# Minibinder variants against Reactive Intermediate Deaminase A

The target was Reactive Intermediate Deaminase A from *Forsythia ovata*.

Target sequence: MLFVYGVLGLIPETRKFVLDSVEDQTKQVLNNMGEILKACGASYSSMVKTTIMLADLKYFKKVIEIYAKYFPLPTQARSTYQVAALPMDARIEIECIAVLQ

Starting binder sequence: GRPRIRILLFAAPGGGGLFFAARVDDPRVSPRTLRALERFRREYRRARASADDAEDVRRLVRRSARLAARLFPDSRVTLEAGDLRFDLSDLAPQ

In silico complex, binder last:
């Protein structure tokens, strides 16, 4: 079992957000998740549960639209909720559970 | 043998450890292990907010290693950060 925590939309080279928009942060978070999974011998298809934390629930619809492009088939459980604050004023954080093969 | 837990801290080049993966090499992840992982997650997320430079990352790694040793006493825990690999024994508090 692989447990991935704390994935933010930071540019790996600079520790800065790609852009201020939740759309661009969501894409960066999912890309960063893909690299973490790869480094652990896994991939997006290994994911069985995703937890999405939002700075504001108003972002929900846009985030789910982008998420669906990365995961066009519903193959994992998903939980999404608002949190009081995220590190460095991030708009989104993602966690996952994956099964290794 | 004892269950193995491999903790990998991932940081951007020149940045702090902002996220991590815990690989649990036990086909049955016990409720005790799940509760310990949740506590580790909360404590790590709380501590990462102040990790701004390379020294802060090393301090976060040492804190995470001590916490892992306390939360998973019956497991072999290996911690790896950025481009470096650490055995937990190399990071243990003095």
């Amino acid at each position: 079992m692989l447990f991935v925590y704390g994935v933010l939309g930071l540019i790996p080279e600079t520790r800065k957000f790609v852009l201020d928009s939740v759309e661009d942060q969501t894409k960066q978070v999912l890309n960063n998740m893909g690299e973490i999974l790869k480094a652990c011998g896994a991939s997006y298809s290994s994911m069985v549960k995703t937890t999405i934390m939002l700075a504001d629930l108003k972002y929900f619809k846009k985030v789910i639209e982008i998420y669906a492009k990365y995961f066009p088939l519903p193959t994992q459980a998903r939980s999404t909720y608002q949190v009081a604050a995220l590190p460095m004023d991030a708009r989104i954080e993602i966690e996952c559970i994956a099964v290794l093969q | 043998g004892r269950p193995r837990i491999r903790i990998l801290l991932f940081a951007a080049p020149g940045g702090g450890g902002l996220f991590f993966a815990a690989r649990v090499d036990d086909p049955r992840v016990s409720p005790r292990t799940l509760r310990a992982l949740e506590r580790f997650r909360r404590e790590y997320r709380r501590a990462r907010a102040s990790a701004d430079d390379a020294e802060d990352v090393r301090r976060l790694v040492r804190r995470s290693a001590r916490l892992a040793a306390r939360l998973f006493p019956d497991s072999r825990v290996t911690l790896e950060a950025g481009d470096l690999r650490f055995d937990l024994s190399d990071l243990a508090p003095q």

All structures and binding outcomes were predicted, and none was checked by experiment.

## Round 1: p.Arg23Tyr

Arg23, on the binder's second strand, rested against target Leu100. Modeling suggested that, upon p.Arg23Tyr, the binder retained its affinity for the target. Tyrosine reached target Leu2 as well as Leu100, apparently to little benefit, and the starting design remained the parent sequence.

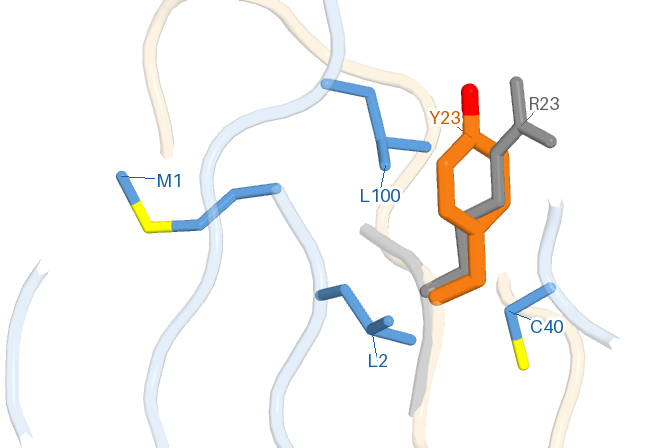
The p.Arg23Tyr swap, old side chain gray and new orange, with target Met1, Leu2, Cys40 and Leu100 in blue. Here and below, any dashes link polar atoms that lie close in one sampled model; the discussion ignores those that don't recur across predictions.

## Round 2: p.Arg48Trp

In the binder's first helix, Arg48 touched target Pro87, hydrogen-bonded to the Gly6 backbone and formed a salt bridge with Glu93. Benchmarked against the parent sequence, p.Arg48Trp ranked about equally for predicted binding and was not kept. Tryptophan lay against target Arg15 and Met88, perhaps offsetting the lost polar contacts.

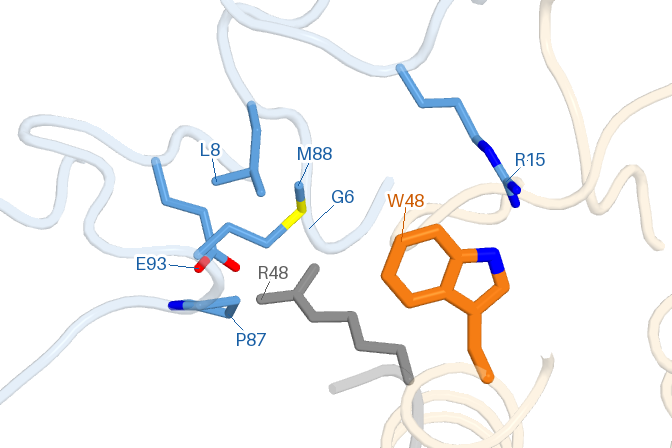
The p.Arg48Trp swap with target Gly6, Arg15, Pro87, Met88 and Glu93.

## Round 3: p.Ala12Asn

Binder loop residue Ala12 contacted target Pro12 and Arg15. In the model, p.Ala12Asn rendered the binder no more or less sticky. Asparagine only grazed target Leu10 and Met88, suggesting that alanine's contacts had contributed little. Alanine stayed.

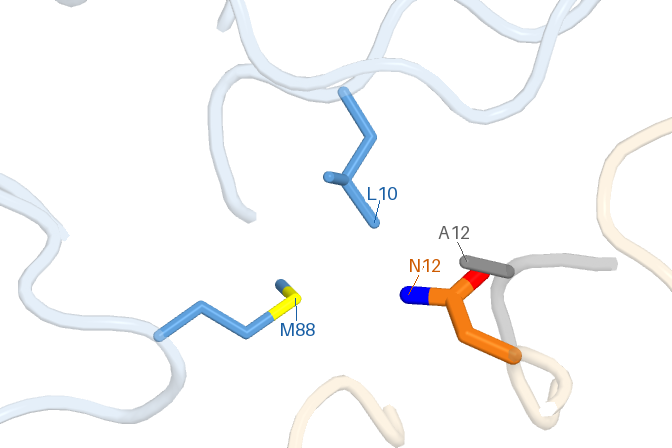
The p.Ala12Asn swap near target Leu10 and Met88, with the old binder overlaid on the new pose.

## Round 4: p.Arg23Leu

Leucine replaced binder Arg23, the strand residue beside target Leu100. Carrying p.Arg23Leu, the binder was improved in predicted binding and became the parent sequence. Leucine settled against target Leu2. Tyrosine had reached Leu2 without a gain, so a compact aliphatic side chain probably fitted this hydrophobic patch better.

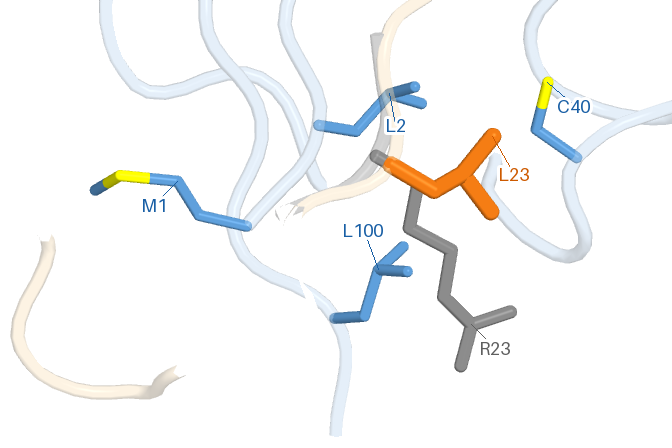
The p.Arg23Leu swap with target Met1, Leu2, Cys40 and Leu100.

## Round 5: p.Ala21Gly

Ala21, on the binder's second strand, lightly brushed target Leu2, Phe3, Val4, Ile36 and Cys40. The p.Ala21Gly variant was a weaker predicted binder than the parent sequence and was dropped. The pose shifted, leaving glycine skimming target Phe3, Val4 and Tyr5. Binder Phe10 gained target Ile36, while binder Ala12 lost target Arg15. Glycine's flexibility may have loosened the strand.

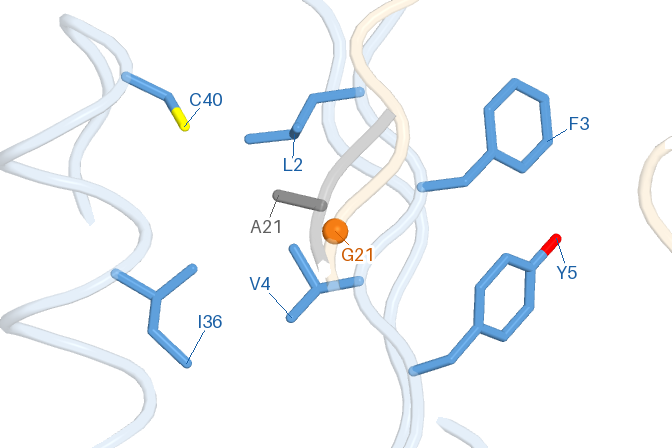
The p.Ala21Gly swap with target Leu2 through Tyr5, Ile36 and Cys40.

## Round 6: p.Ala12Asp

In the parent sequence, loop residue Ala12 leaned on target Arg15. Modeling suggested that, upon p.Ala12Asp, the binder lost affinity, so alanine stayed. Aspartate kept the contact and added a salt bridge to Arg15, which perhaps failed to repay the cost of stripping water from the charges.

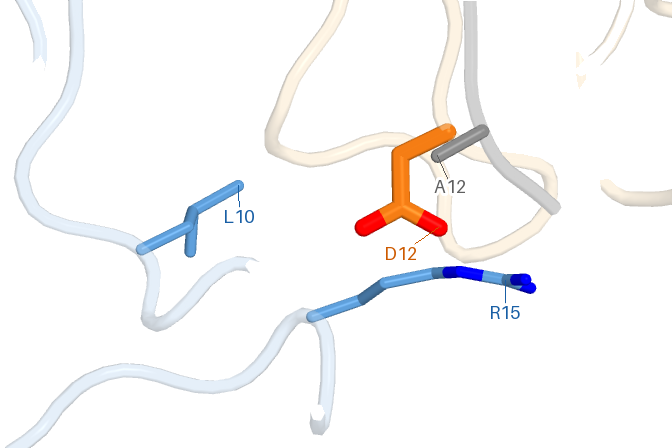
The p.Ala12Asp swap with target Leu10 and Arg15.

## Round 7: p.Phe19Ala

Binder loop residue Phe19 lay against target Gly6, Val7 and Ile36. Compared with the parent sequence, p.Phe19Ala ranked higher for predicted binding and was carried forward. Alanine still touched Gly6 and Val7. Binder Phe10 gained target Ile36 and Ala39, and binder Arg48 hydrogen-bonded to the target's Gly6 backbone, although binder Ala12 left target Arg15. The bulky ring may have crowded its neighbors.

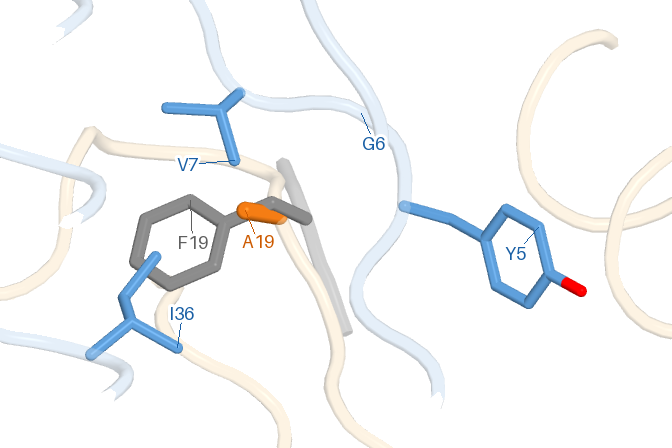
The p.Phe19Ala swap with target Tyr5, Gly6, Val7 and Ile36.

## Round 8: p.Val29Tyr

Val29, in a binder loop, nestled against target Met1 and Phe3. Carrying p.Val29Tyr, the binder was impaired in predicted binding, and valine stayed. Tyrosine touched Met1 and hydrogen-bonded to its backbone, but both it and binder Leu34 lost Phe3. That loss probably outweighed the gains, which included a salt bridge from binder Arg85 to target Glu13.

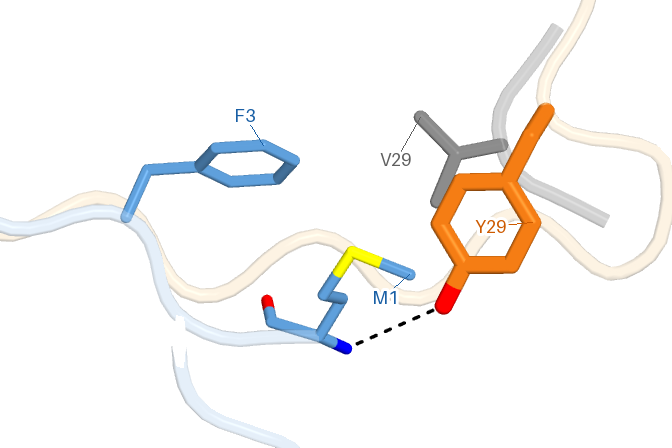
The p.Val29Tyr swap with target Met1 and Phe3.

## Round 9: p.Ala22Lys

Ala22, on the binder's second strand, hydrogen-bonded to target Phe3, backbone to backbone. The p.Ala22Lys variant was a far weaker predicted binder than the parent sequence and was discarded. It could not be placed reliably on the target, so its contacts were unknown. A long, charged side chain may have been incompatible with the strand pairing.

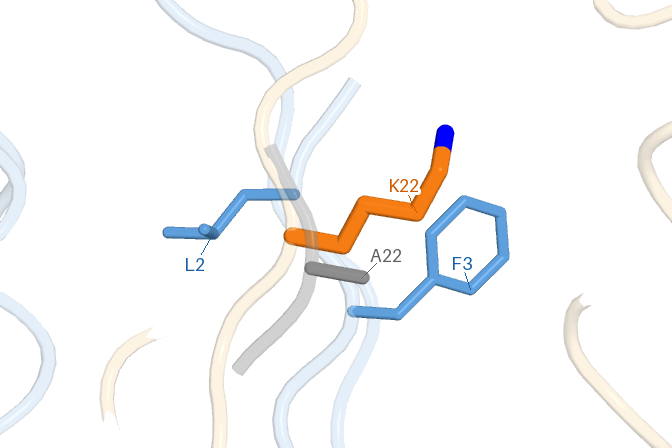
The p.Ala22Lys swap with target Leu2 and Phe3.

## Round 10: p.Gly16Ala

Binder loop residue Gly16 made only glancing contact with target Leu8, Leu10 and Asn32. Modeling suggested that affinity held about steady upon p.Gly16Ala. Alanine met target Pro12, a contact seemingly too minor to matter, and was not adopted.

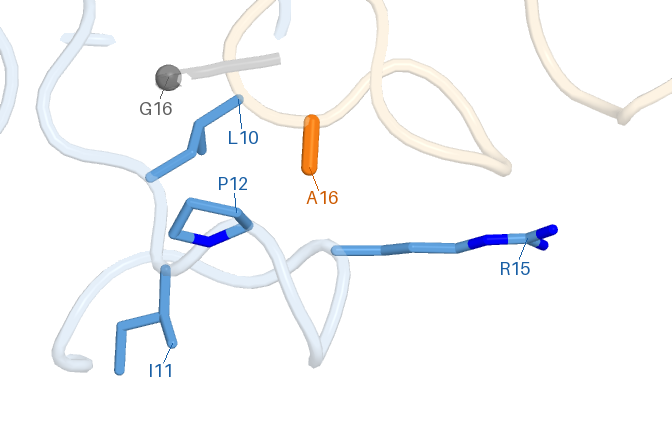
The p.Gly16Ala swap near target Leu10, Ile11, Pro12 and Arg15, with the old binder overlaid on the new pose.

## Round 11: p.Arg41Asn

Arg41, in the binder's first helix, pressed against target Tyr5 and Glu95, forming a salt bridge with the latter. Benchmarked against the parent sequence, p.Arg41Asn ranked higher for predicted binding and was kept. Asparagine retained only Tyr5, and binder Arg48 lost its bonds to target Gly6 and Glu93. However, binder Ala19 gained a backbone hydrogen bond with target Gly6, and binder Leu18 reached target Pro87. The shorter side chain plausibly let the strand pairing extend.

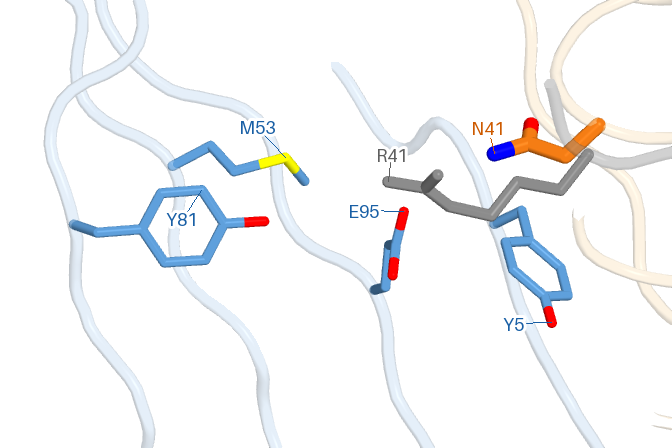
The p.Arg41Asn swap with target Tyr5, Met53, Tyr81 and Glu95.

## Round 12: p.Phe10Val

Binder loop residue Phe10 rested on Ile36 in a target helix. In the model, p.Phe10Val rendered the binder far less sticky, so phenylalanine stayed. Valine still touched Ile36, but binder Ala19 lost its backbone bond to target Gly6. The larger ring may have held the neighboring loop in position.

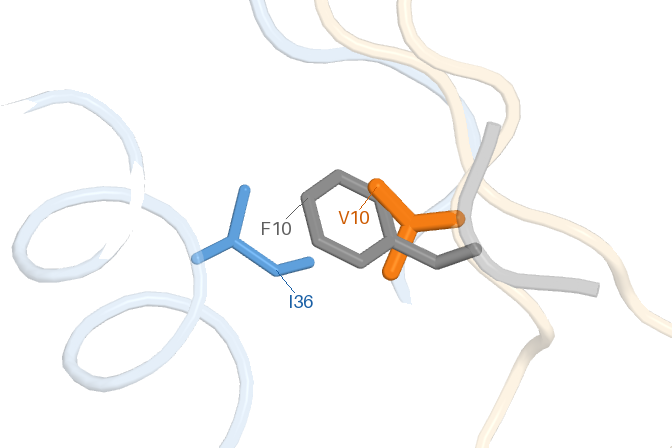
The p.Phe10Val swap with target Ile36.

## Round 13: p.Ala22Leu

Leucine replaced binder Ala22, the strand partner of target Phe3. Carrying p.Ala22Leu, the binder was severely impaired in predicted binding and was set aside. The backbone bond to Phe3 survived, and contacts appeared elsewhere with target Arg15, Pro87 and Glu95. Yet binder Leu18 lost target Leu8 and Pro87, and binder Ala19 lost its bond to target Gly6. Together with the lysine result, this suggested little room for bulk.

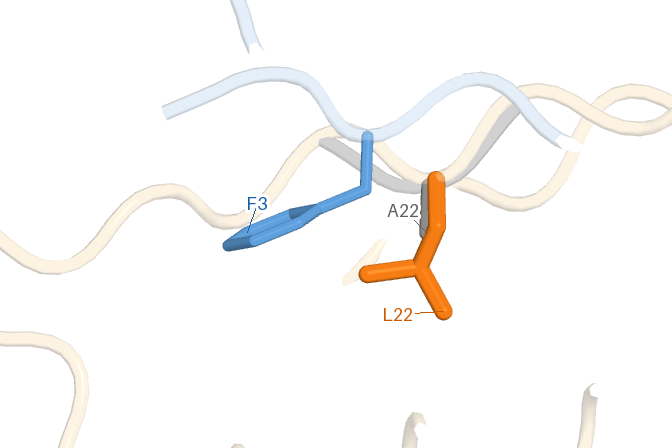
The p.Ala22Leu swap with target Phe3.

## Round 14: p.Leu9Pro

Leu9, on the binder's first strand, had no consistent target contact. The p.Leu9Pro variant was a much weaker predicted binder than the parent sequence and was dropped. Proline made no lasting contact either. Despite gains elsewhere, binder Leu18 lost its packing and binder Ala19 its bond to target Gly6. Lacking an amide hydrogen, proline probably distorted the binder's own sheet.

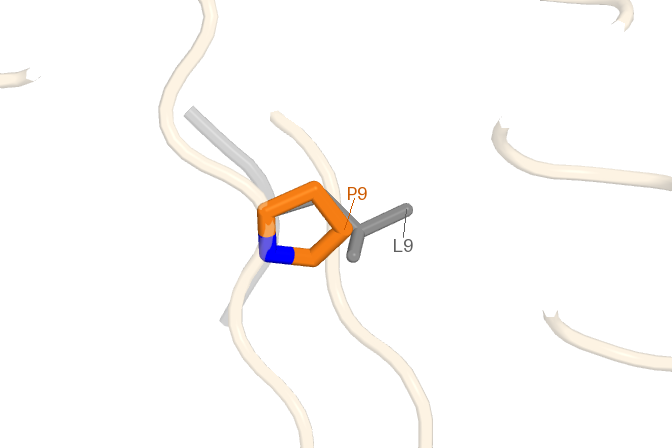
The p.Leu9Pro swap, with no target residue near enough to draw.

## Round 15: p.Leu18Gln

Binder loop residue Leu18 sat against target Leu8 and Pro87. Modeling suggested that, upon p.Leu18Gln, the binder lost affinity, so leucine stayed. Glutamine merely grazed target Gly6. Binder Ala19 lost its bond to Gly6 and binder Leu37 left target Tyr5, though binder Arg48 regained target Glu93. A polar amide likely suited this nonpolar patch poorly.

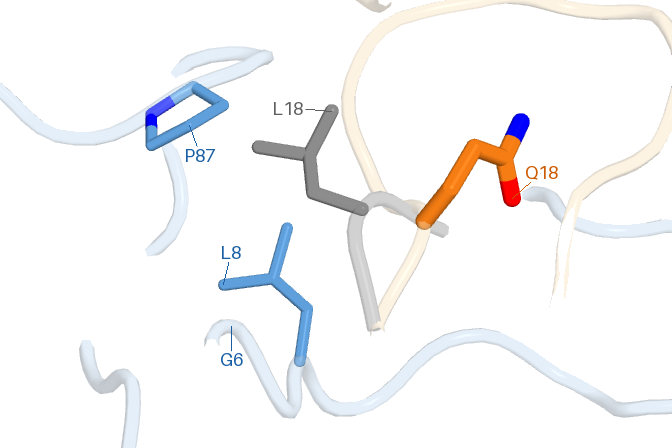
The p.Leu18Gln swap with target Gly6, Leu8 and Pro87.

## Round 16: p.Ala21Leu

Binder strand residue Ala21 lay just within reach of target Leu2, Phe3, Val4, Ile36 and Cys40. Against the parent sequence, p.Ala21Leu ranked far lower for predicted binding and was not kept. Leucine pressed on Leu2 and Val4, and binder Asn41 hydrogen-bonded to target Glu95. However, binder Phe10 and Leu18 lost target Ile36 and Pro87, respectively, and binder Ala19 lost its bond to target Gly6. The extra bulk may have wedged the surfaces apart.

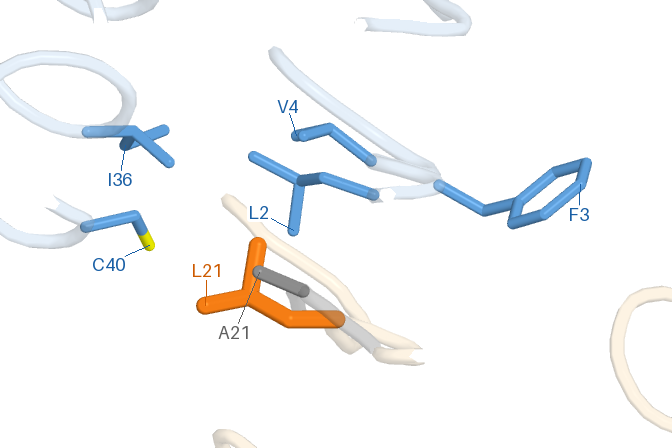
The p.Ala21Leu swap with target Leu2, Phe3, Val4, Ile36 and Cys40.

## Final design: p.Phe19Ala/p.Arg23Leu/p.Arg41Asn

The best design combined these swaps and ranked far above the start for predicted binding, with a confidently modeled interface.

Final binder sequence: GRPRIRILLFAAPGGGGLAFAALVDDPRVSPRTLRALERFNREYRRARASADDAEDVRRLVRRSARLAARLFPDSRVTLEAGDLRFDLSDLAPQ

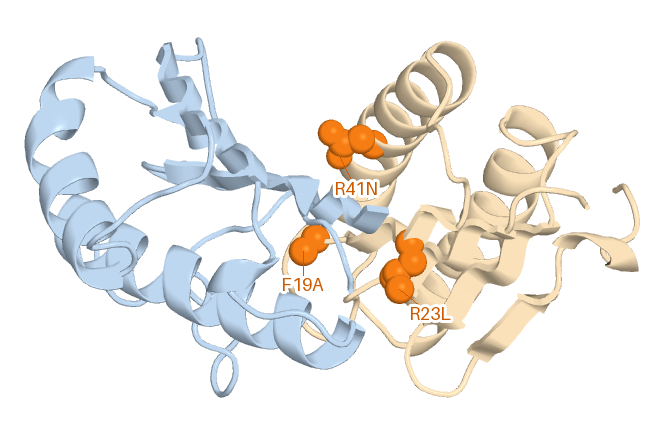
The final complex, target pale blue and binder pale orange, with side chains that differ from the start as orange spheres.

The predictions favored a binder that paired with the target's N-terminal strand and the adjoining loop, with binder Ala19, Phe20, Ala22 and Val24 bonding to the backbones of target Gly6, Tyr5, Phe3 and Met1, respectively. Alanine was preferred at binder positions 19, 21 and 22.

Around this pairing, they favored hydrophobic side chains: binder Phe10 on target Ile36, Leu18 on target Leu8 and Pro87, Leu23 on target Leu2, Cys40 and Leu100, and Val24, Val29, Leu34 and Leu37 around target Phe3. Beside target Tyr5, binder position 41 did better with asparagine than arginine.

The predictions disfavored bulk at binder positions 19, 21, 22 and 29, glycine at 21, proline at 9, a smaller residue at 10, a polar one at 18 and a negative charge at 12. Although binder Arg45 kept its salt bridge with target Glu93, such bridges appeared less valuable than intact backbone pairing and hydrophobic fit.